A binder for this DUF4367 domain-containing protein from Selenomonas faced a site built from both helices and loops, where aliphatic and aromatic side chains lay beside charged ones. The chemical problem was to cover nonpolar surface without leaving buried polar groups short of partners. All structures were computed, and each change in binding reflects how a structure prediction model rated the interface, with nothing measured.

Target sequence: MMEPIVSASKKHAAALLAACLLASGSFGSAAAKSASPAVGMPNPMVEYASVHEASQAAGFTPLYLPEISGYHVSNAFVISKNLVDIRYTRDGEPGKTLTLRTAPAKRQQTKDISGIYGVKWLQRNIDDTTVFMAKVPAESKACHDGYAAYWQQDGMLFSAYAENISEAEFTHLLKDGLLDLSRIYF

Starting binder, a helical minibinder of 67 residues: MSEVEKLKKEIEEAVEKLVKETGEDVDEIFLGVAFRVLEKSKNKKLARMILKSTKKPTKEAIEKKLK

The two are predicted to dock like this:
């Protein structure tokens, strides 16, 4: 029996892009990890119906973009009960996806919670915040280059990964959006 | 300093109104209001300082009224 994507609507492009992220080896962020179980790892990633439910399950409020930003939540996950991973799409631009991650620093062994490997991280200072940024080259023709960043604020770790975005556009999202929200909220 | 105090009151009132109208979590509403204020602000440094200073008092006041 074949299990096709029954809804061929707007969500078809998002599903294709998620498959590209899995193919790129963004190992901690997708169902691919649950499809290749390691010894002693029952279910590291759990999806919730909303950011609120993921927040309750994780026990902390994640960094979150509101609907007026033009980004809309497509998925909310908790990874190993320690990290909240929120996925977004953008109005009229199905190829422009965004993944935000939040975790308490004390629950993590490293400051880089992005799940992005094999990239060159460059340190930058943006309005008194140290940010590590990297270009994320696409590994297949179905995917576009993107950018990732990680930073910390008041005992919390954050990461952002955006596809099909210019460096200038990604830097603007950080400087005039995500960094400010993390500074205000946390 | 009436301008700063006026903005603090407007933030508090906007958050309270939206929480009452939508029933959504106050943290989610506050983040939305903060994003809008920052988007429209000509002085982002001042806006950040004001927003951070109002977050906890606004949340506490609203949660008290809802309980």

The starting design could not be placed on the target with confidence. It served as the first baseline, the best design so far, on which each variant was built and against which it was judged.

The first variant carried G32Y in the binder's second helix, where Gly32 had no contacts that could be assigned. Predicted affinity fell. The placement remained uncertain, so the contacts offered no explanation.

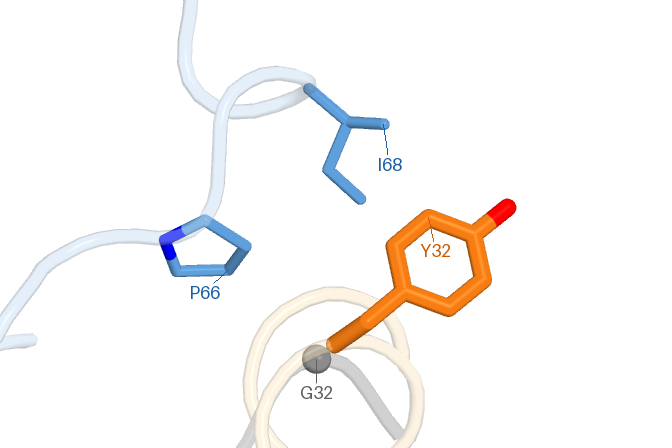
G32Y near Pro66 and Ile68, with the old side chain in gray, the new one in orange and target residues in blue. Throughout, dashed lines are the polar contacts of just the one model drawn; the description keeps to bonds found in a majority of the models.

G32F, F35R and L38Y were introduced together along the same helix, again at positions without defined partners. Computed binding went down. The model still found no reliable arrangement, and the loss could not be traced to any one mutation.

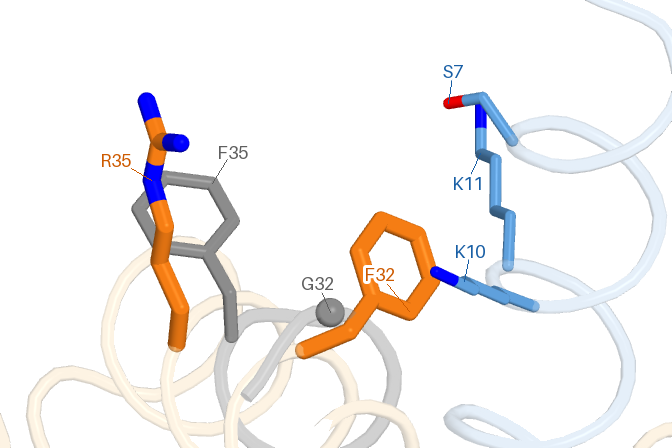
F35R and G32F near the target's Ser7, Lys10 and Lys11, with the old binder laid onto the new pose.

E28I replaced an acidic residue of the second helix, also without assigned contacts, with a branched hydrocarbon. The modelled interaction got stronger, and this variant became the baseline. The binder now had a defined position, with Ile28 against the target's His52 and Tyr64. In this sequence, a nonpolar surface beside those rings may have helped the complex settle.

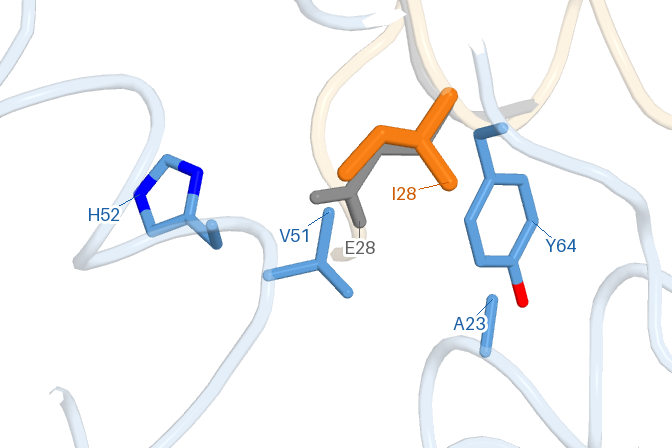
E28I with the target's Val51, His52 and Tyr64, the old binder superimposed on the new pose.

F35W enlarged a binder ring that lay among the target's Leu65, Pro66, Ile68, Ser69 and Leu181. The variant was a poorer predicted binder. Trp35 kept those neighbors and reached the target's Gly177, but the binder moved, suggesting that the indole was too bulky to sit in this largely nonpolar patch as the phenyl ring had.

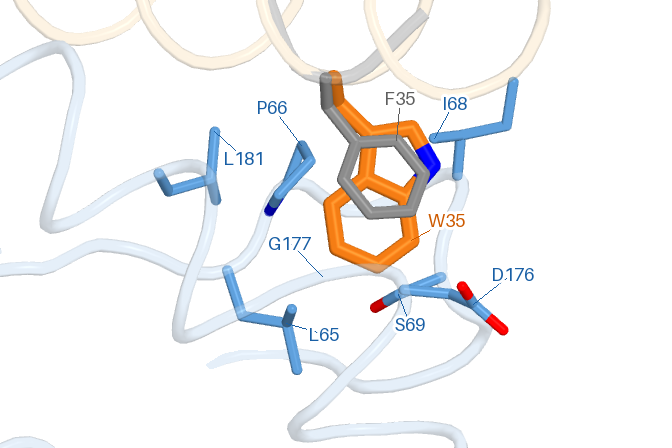
F35W among the target's Leu65, Pro66, Ile68 and Leu181, with the old binder overlaid on the new pose.

The next variant combined E21Q, F35S and L38K. Glu21, in the first helix, had no lasting contact, whereas Phe35 occupied the patch just described and Leu38 rested on the target's Asp180. Predicted affinity fell sharply, and the binder no longer had a dependable position. Removing two hydrophobic side chains from the binding face was the likely cause, and any attraction between Lys38 and Asp180 did not compensate.

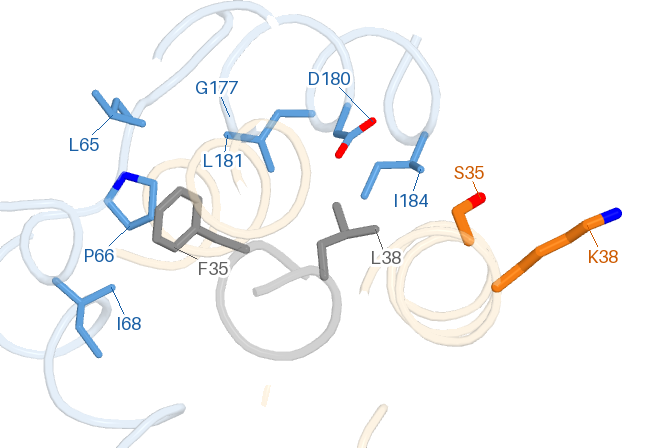
F35S and L38K near the target's Pro66, Ile68, Asp180 and Leu181, with the variant laid onto the earlier pose.

L18K, T22H and R48Y altered the first and third helices. The binder's Leu18 touched the target's Leu17 and Cys20, and Thr22 had no regular partner. Arg48 formed a salt bridge with the target's Asp180 and lay against Ile184 and the like-charged Arg183. The modelled interaction got weaker, and the placement became unreliable. Loss of the salt bridge or a new charge at a nonpolar contact could each have contributed.

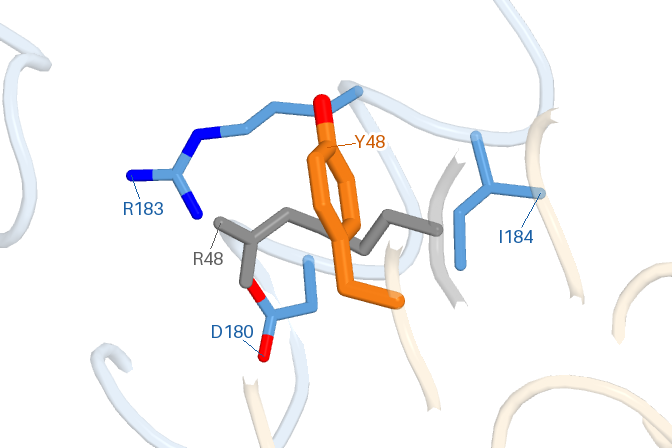
R48Y beside the target's Asp180, Arg183 and Ile184.

I28E, which restored the original glutamate, was combined with L31F and P57E. Ile28 had lain against the target's His52 and Tyr64, Leu31 touched only the target's Tyr185, and Pro57 in the third helix had no steady partner. Computed binding went up greatly, and the variant became the baseline.

In a shifted pose, Phe31 contacted the target's Leu63, Tyr64, Leu181, Tyr185 and Phe186. Glu28 stayed against Tyr64 and hydrogen-bonded to the His52 backbone, while Glu57 made no lasting contact. The binder's Phe30 and Leu38 gained the target's Ile184, its Lys52 bonded to the Arg183 backbone, and its Arg36 lost its packing against Ile68. A phenyl ring filling the hydrophobic cluster better than leucine was the most plausible explanation, although L31F was not tested alone.

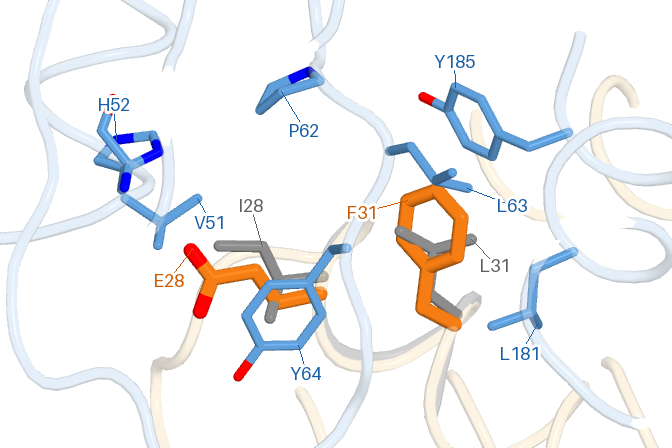
L31F and I28E with the target's His52, Leu63, Tyr64, Leu181 and Tyr185.

A47F placed a large ring in the third helix, where Ala47 had no persistent target contact. Predicted affinity fell. Phe47 found no partner either, and the bond from the binder's Glu28 to the target's His52 backbone disappeared. The added bulk may have disturbed the binder's own packing and thereby the interface.

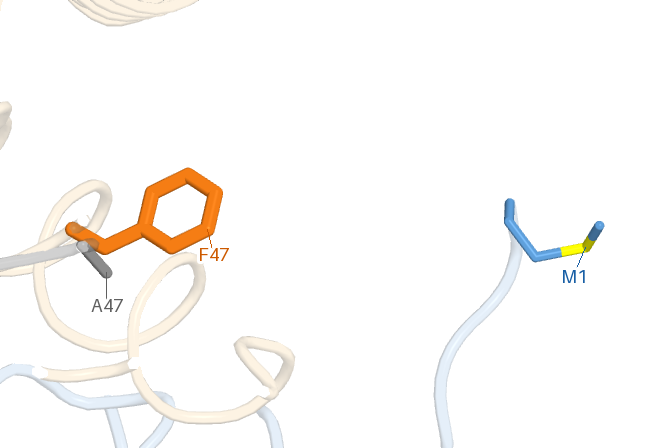
A47F with the target's Met1.

R36G, V37T and L38H changed consecutive residues of the second helix. Arg36 touched the target's Ala13, Val37 had no steady contact, and Leu38 lay against the target's Asp180 and Ile184. This variant was a much poorer predicted binder and could not be positioned reliably. Glycine and threonine both form helices less readily than the residues they replaced, and histidine put a polar ring beside Ile184, so either folding or packing may have suffered.

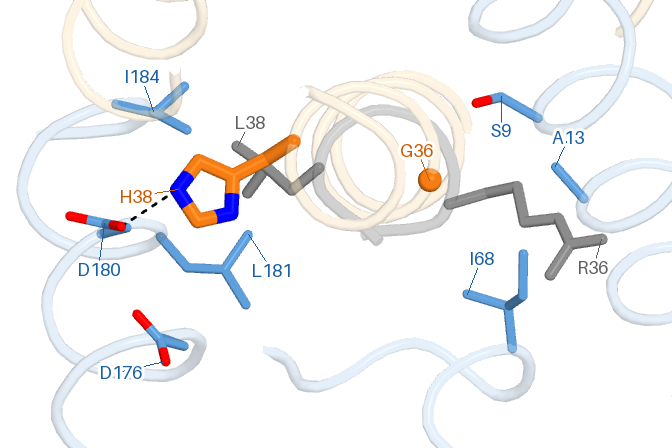
L38H and R36G with the target's Ala13, Asp180 and Ile184.

E12K reversed a charge in the first helix, at a residue that did not regularly touch the target. Computed binding was essentially unchanged, and the baseline was kept. Lys12 also stayed clear of the target, which probably explained why its charge mattered little.

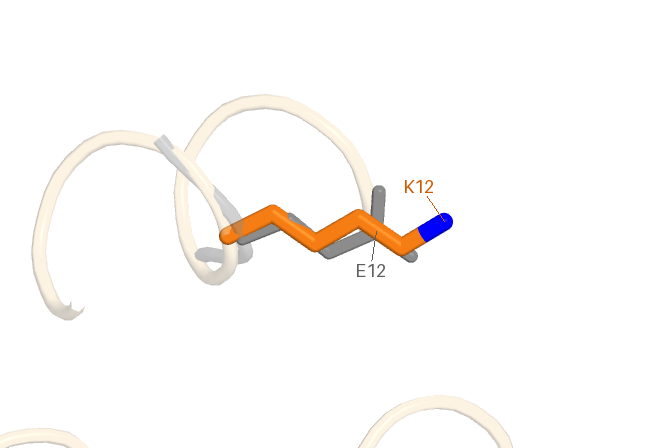
E12K, with no target residue close enough to be drawn.

E10K, F31Y and V33Y were tested together. The binder's Glu10 lay against the target's Lys10, Phe31 sat in the cluster around Leu63, Tyr64 and Tyr185, and Val33 grazed the target's Leu17. The modelled interaction got far weaker, leaving no trustworthy pose. Tyr31 may have forced a hydroxyl into nonpolar surroundings, but repulsion between the two lysines and crowding by Tyr33 were also possible.

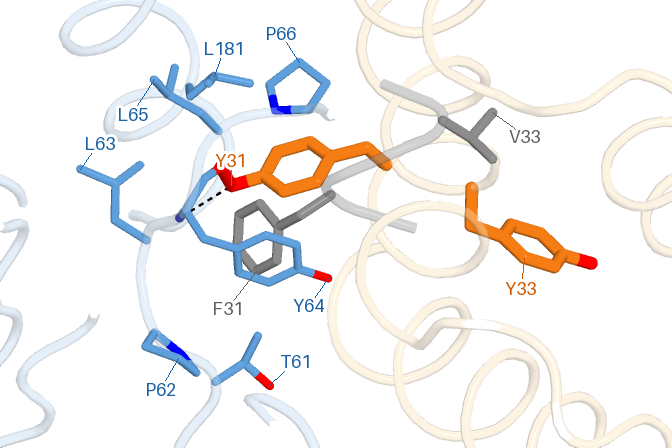
F31Y and V33Y with the target's Leu63, Tyr64, Leu65 and Leu181.

V33L, R36L and V37L placed leucines along the second helix. Val33 had only brushed the target's Leu17, Arg36 touched its Ala13, and Val37 had no regular partner. Computed binding went down. The pose shifted, with the binder's Leu33 and Leu18 on the target's Cys20, Leu36 on Ala19 and Ile68, and Leu37 on Leu16. Extra hydrophobic contact with the target's N-terminal segment may have drawn the binder away from a better fit at the main site.

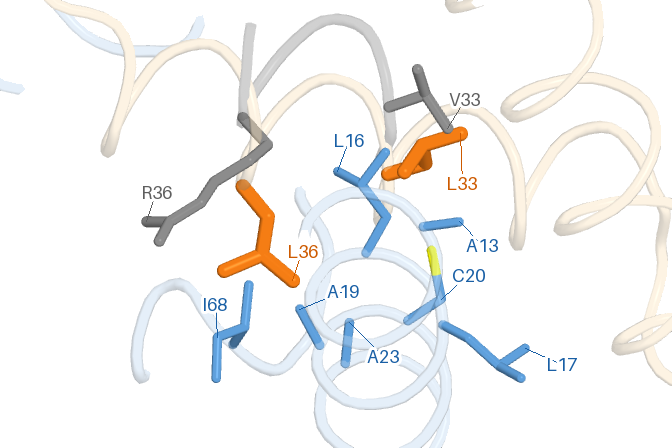
R36L and V33L with the target's Leu16, Ala19, Cys20 and Ile68.

In the variant carrying L38A, K40L and A47I, the old Leu38 had contacted the target's Asp180 and Ile184, Lys40 had only skimmed its Ser9, and Ala47 had no lasting partner. Predicted affinity fell steeply, and the model lost confidence in the placement. Alanine was probably too short to replace the leucine's packing, though added bulk at position 47 had already proved unfavorable in A47F.

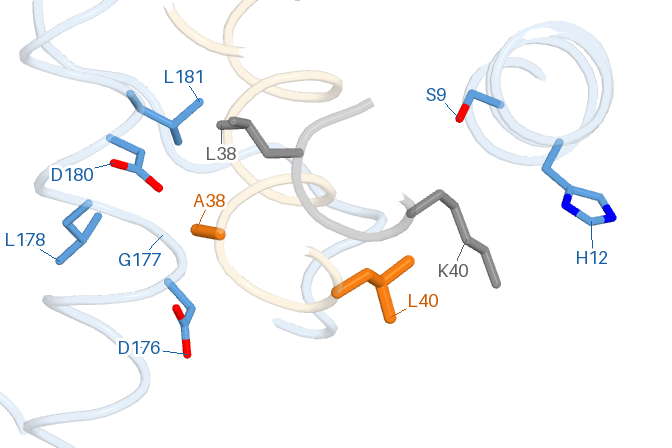
L38A and K40L near the target's Ser9, Asp180 and Leu181, with the variant superimposed on the earlier pose.

K17E and K20E reversed first-helix charges that had no steady target contact, and the accompanying V33I enlarged the residue that grazed the target's Leu17. The result was a better predicted binder, which became the baseline. None of the new side chains touched the target consistently, so contacts did not account for the gain. An effect on overall charge or internal packing was possible.

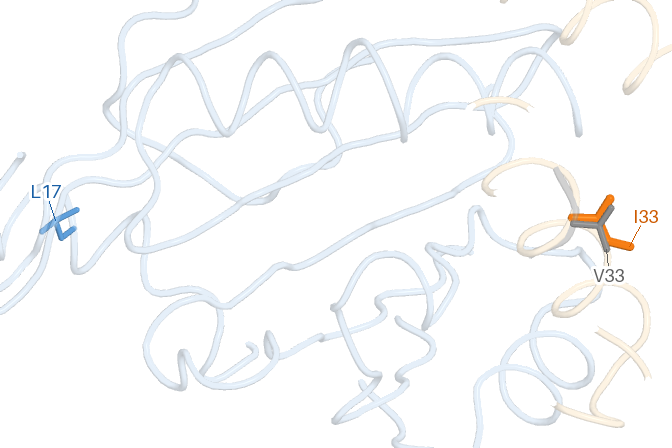
V33I with the target's Leu17.

L38V, R48Y and K52F all changed binder residues bordering the target's Ile184. Leu38 also touched Asp180, Arg48 formed the salt bridge to it, and Lys52 hydrogen-bonded to the Arg183 backbone. Computed binding went down markedly, and no reliable pose remained. The aromatic replacements could not reproduce the charged interactions, and valine had less reach than leucine, so several losses probably added together.

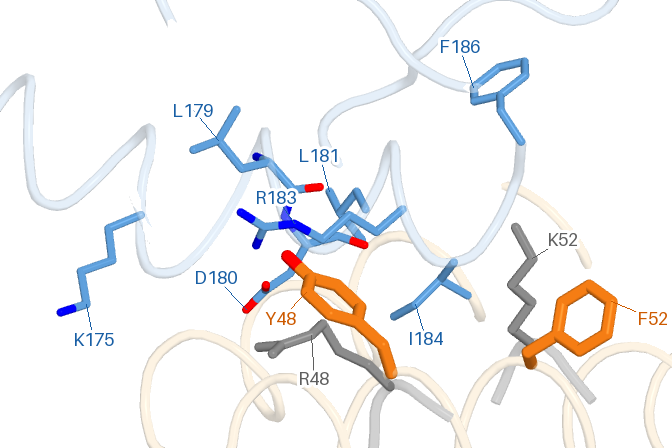
K52F and R48Y near the target's Asp180, Arg183 and Ile184, with the variant overlaid on the earlier pose.

D27Q, R36L and K59Y spanned the second and third helices. Asp27 hydrogen-bonded to the target's Thr61 and Tyr185, Lys59 also bonded to Tyr185, and Arg36 lightly touched Ile68. The modelled interaction got much weaker. In the shifted complex, Gln27 merely rested on Thr61, Tyr59 had no steady partner, and the binder's Lys52 lost its bond to the Arg183 backbone. Leu36 contacted the target's Ala13, Leu16 and Ile68, and the binder's Leu7 reached its Val6. These nonpolar contacts apparently could not replace the hydrogen bonds around Tyr185.

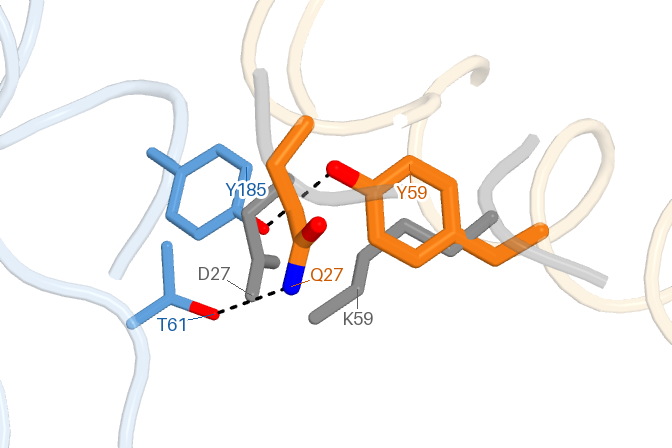
D27Q and K59Y with the target's Thr61 and Tyr185, the old binder laid onto the new pose.

The best design overall carried K17E, K20E, L31F, V33I and P57E, with position 28 back at glutamate. Its predicted affinity was far above that of the start, and its interface was modelled with confidence.

Final sequence: MSEVEKLKKEIEEAVEELVEETGEDVDEIFFGIAFRVLEKSKNKKLARMILKSTKKETKEAIEKKLK

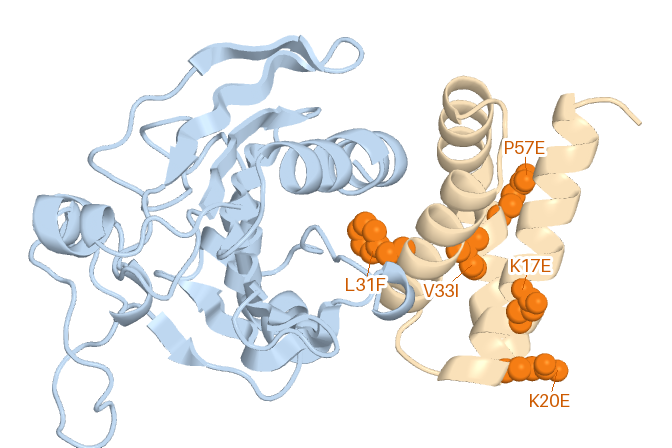
The final complex, with the target in pale blue, the binder in pale orange and side chains that differ from the start as orange spheres.

Taken together, the predictions favored a hydrophobic face on the binder's second helix. Phenylalanine suited position 31, against the target's Leu63, Tyr64, Leu181 and Tyr185, and position 35, against Pro66, Ile68, Ser69 and Leu181. Leu38, supported by the binder's Phe30, Ala34 and Leu51, covered the target's Ile184.

Around this core, the predictions favored polar side chains with specific partners. The binder's Asp25 bonded to the target's His52, and Asp27 to Thr61 and Tyr185. From the third helix, Arg48 paired with Asp180, Lys52 and Lys55 bonded to the backbones of Arg183 and Tyr185, and Lys59 bonded to Tyr185. Position 28 accommodated either isoleucine or glutamate beside Tyr64, depending on the surrounding sequence.

The clearest mutations to avoid, each unfavorable alone in the model, were tryptophan at 35, phenylalanine at 47 and, in the starting design, tyrosine at 32. Combined mutations argued more tentatively against tyrosine at 31, smaller or polar residues at 35 and 38, added leucines facing the target's N-terminal segment, and replacing the charged side chains at 27, 48, 52 and 59.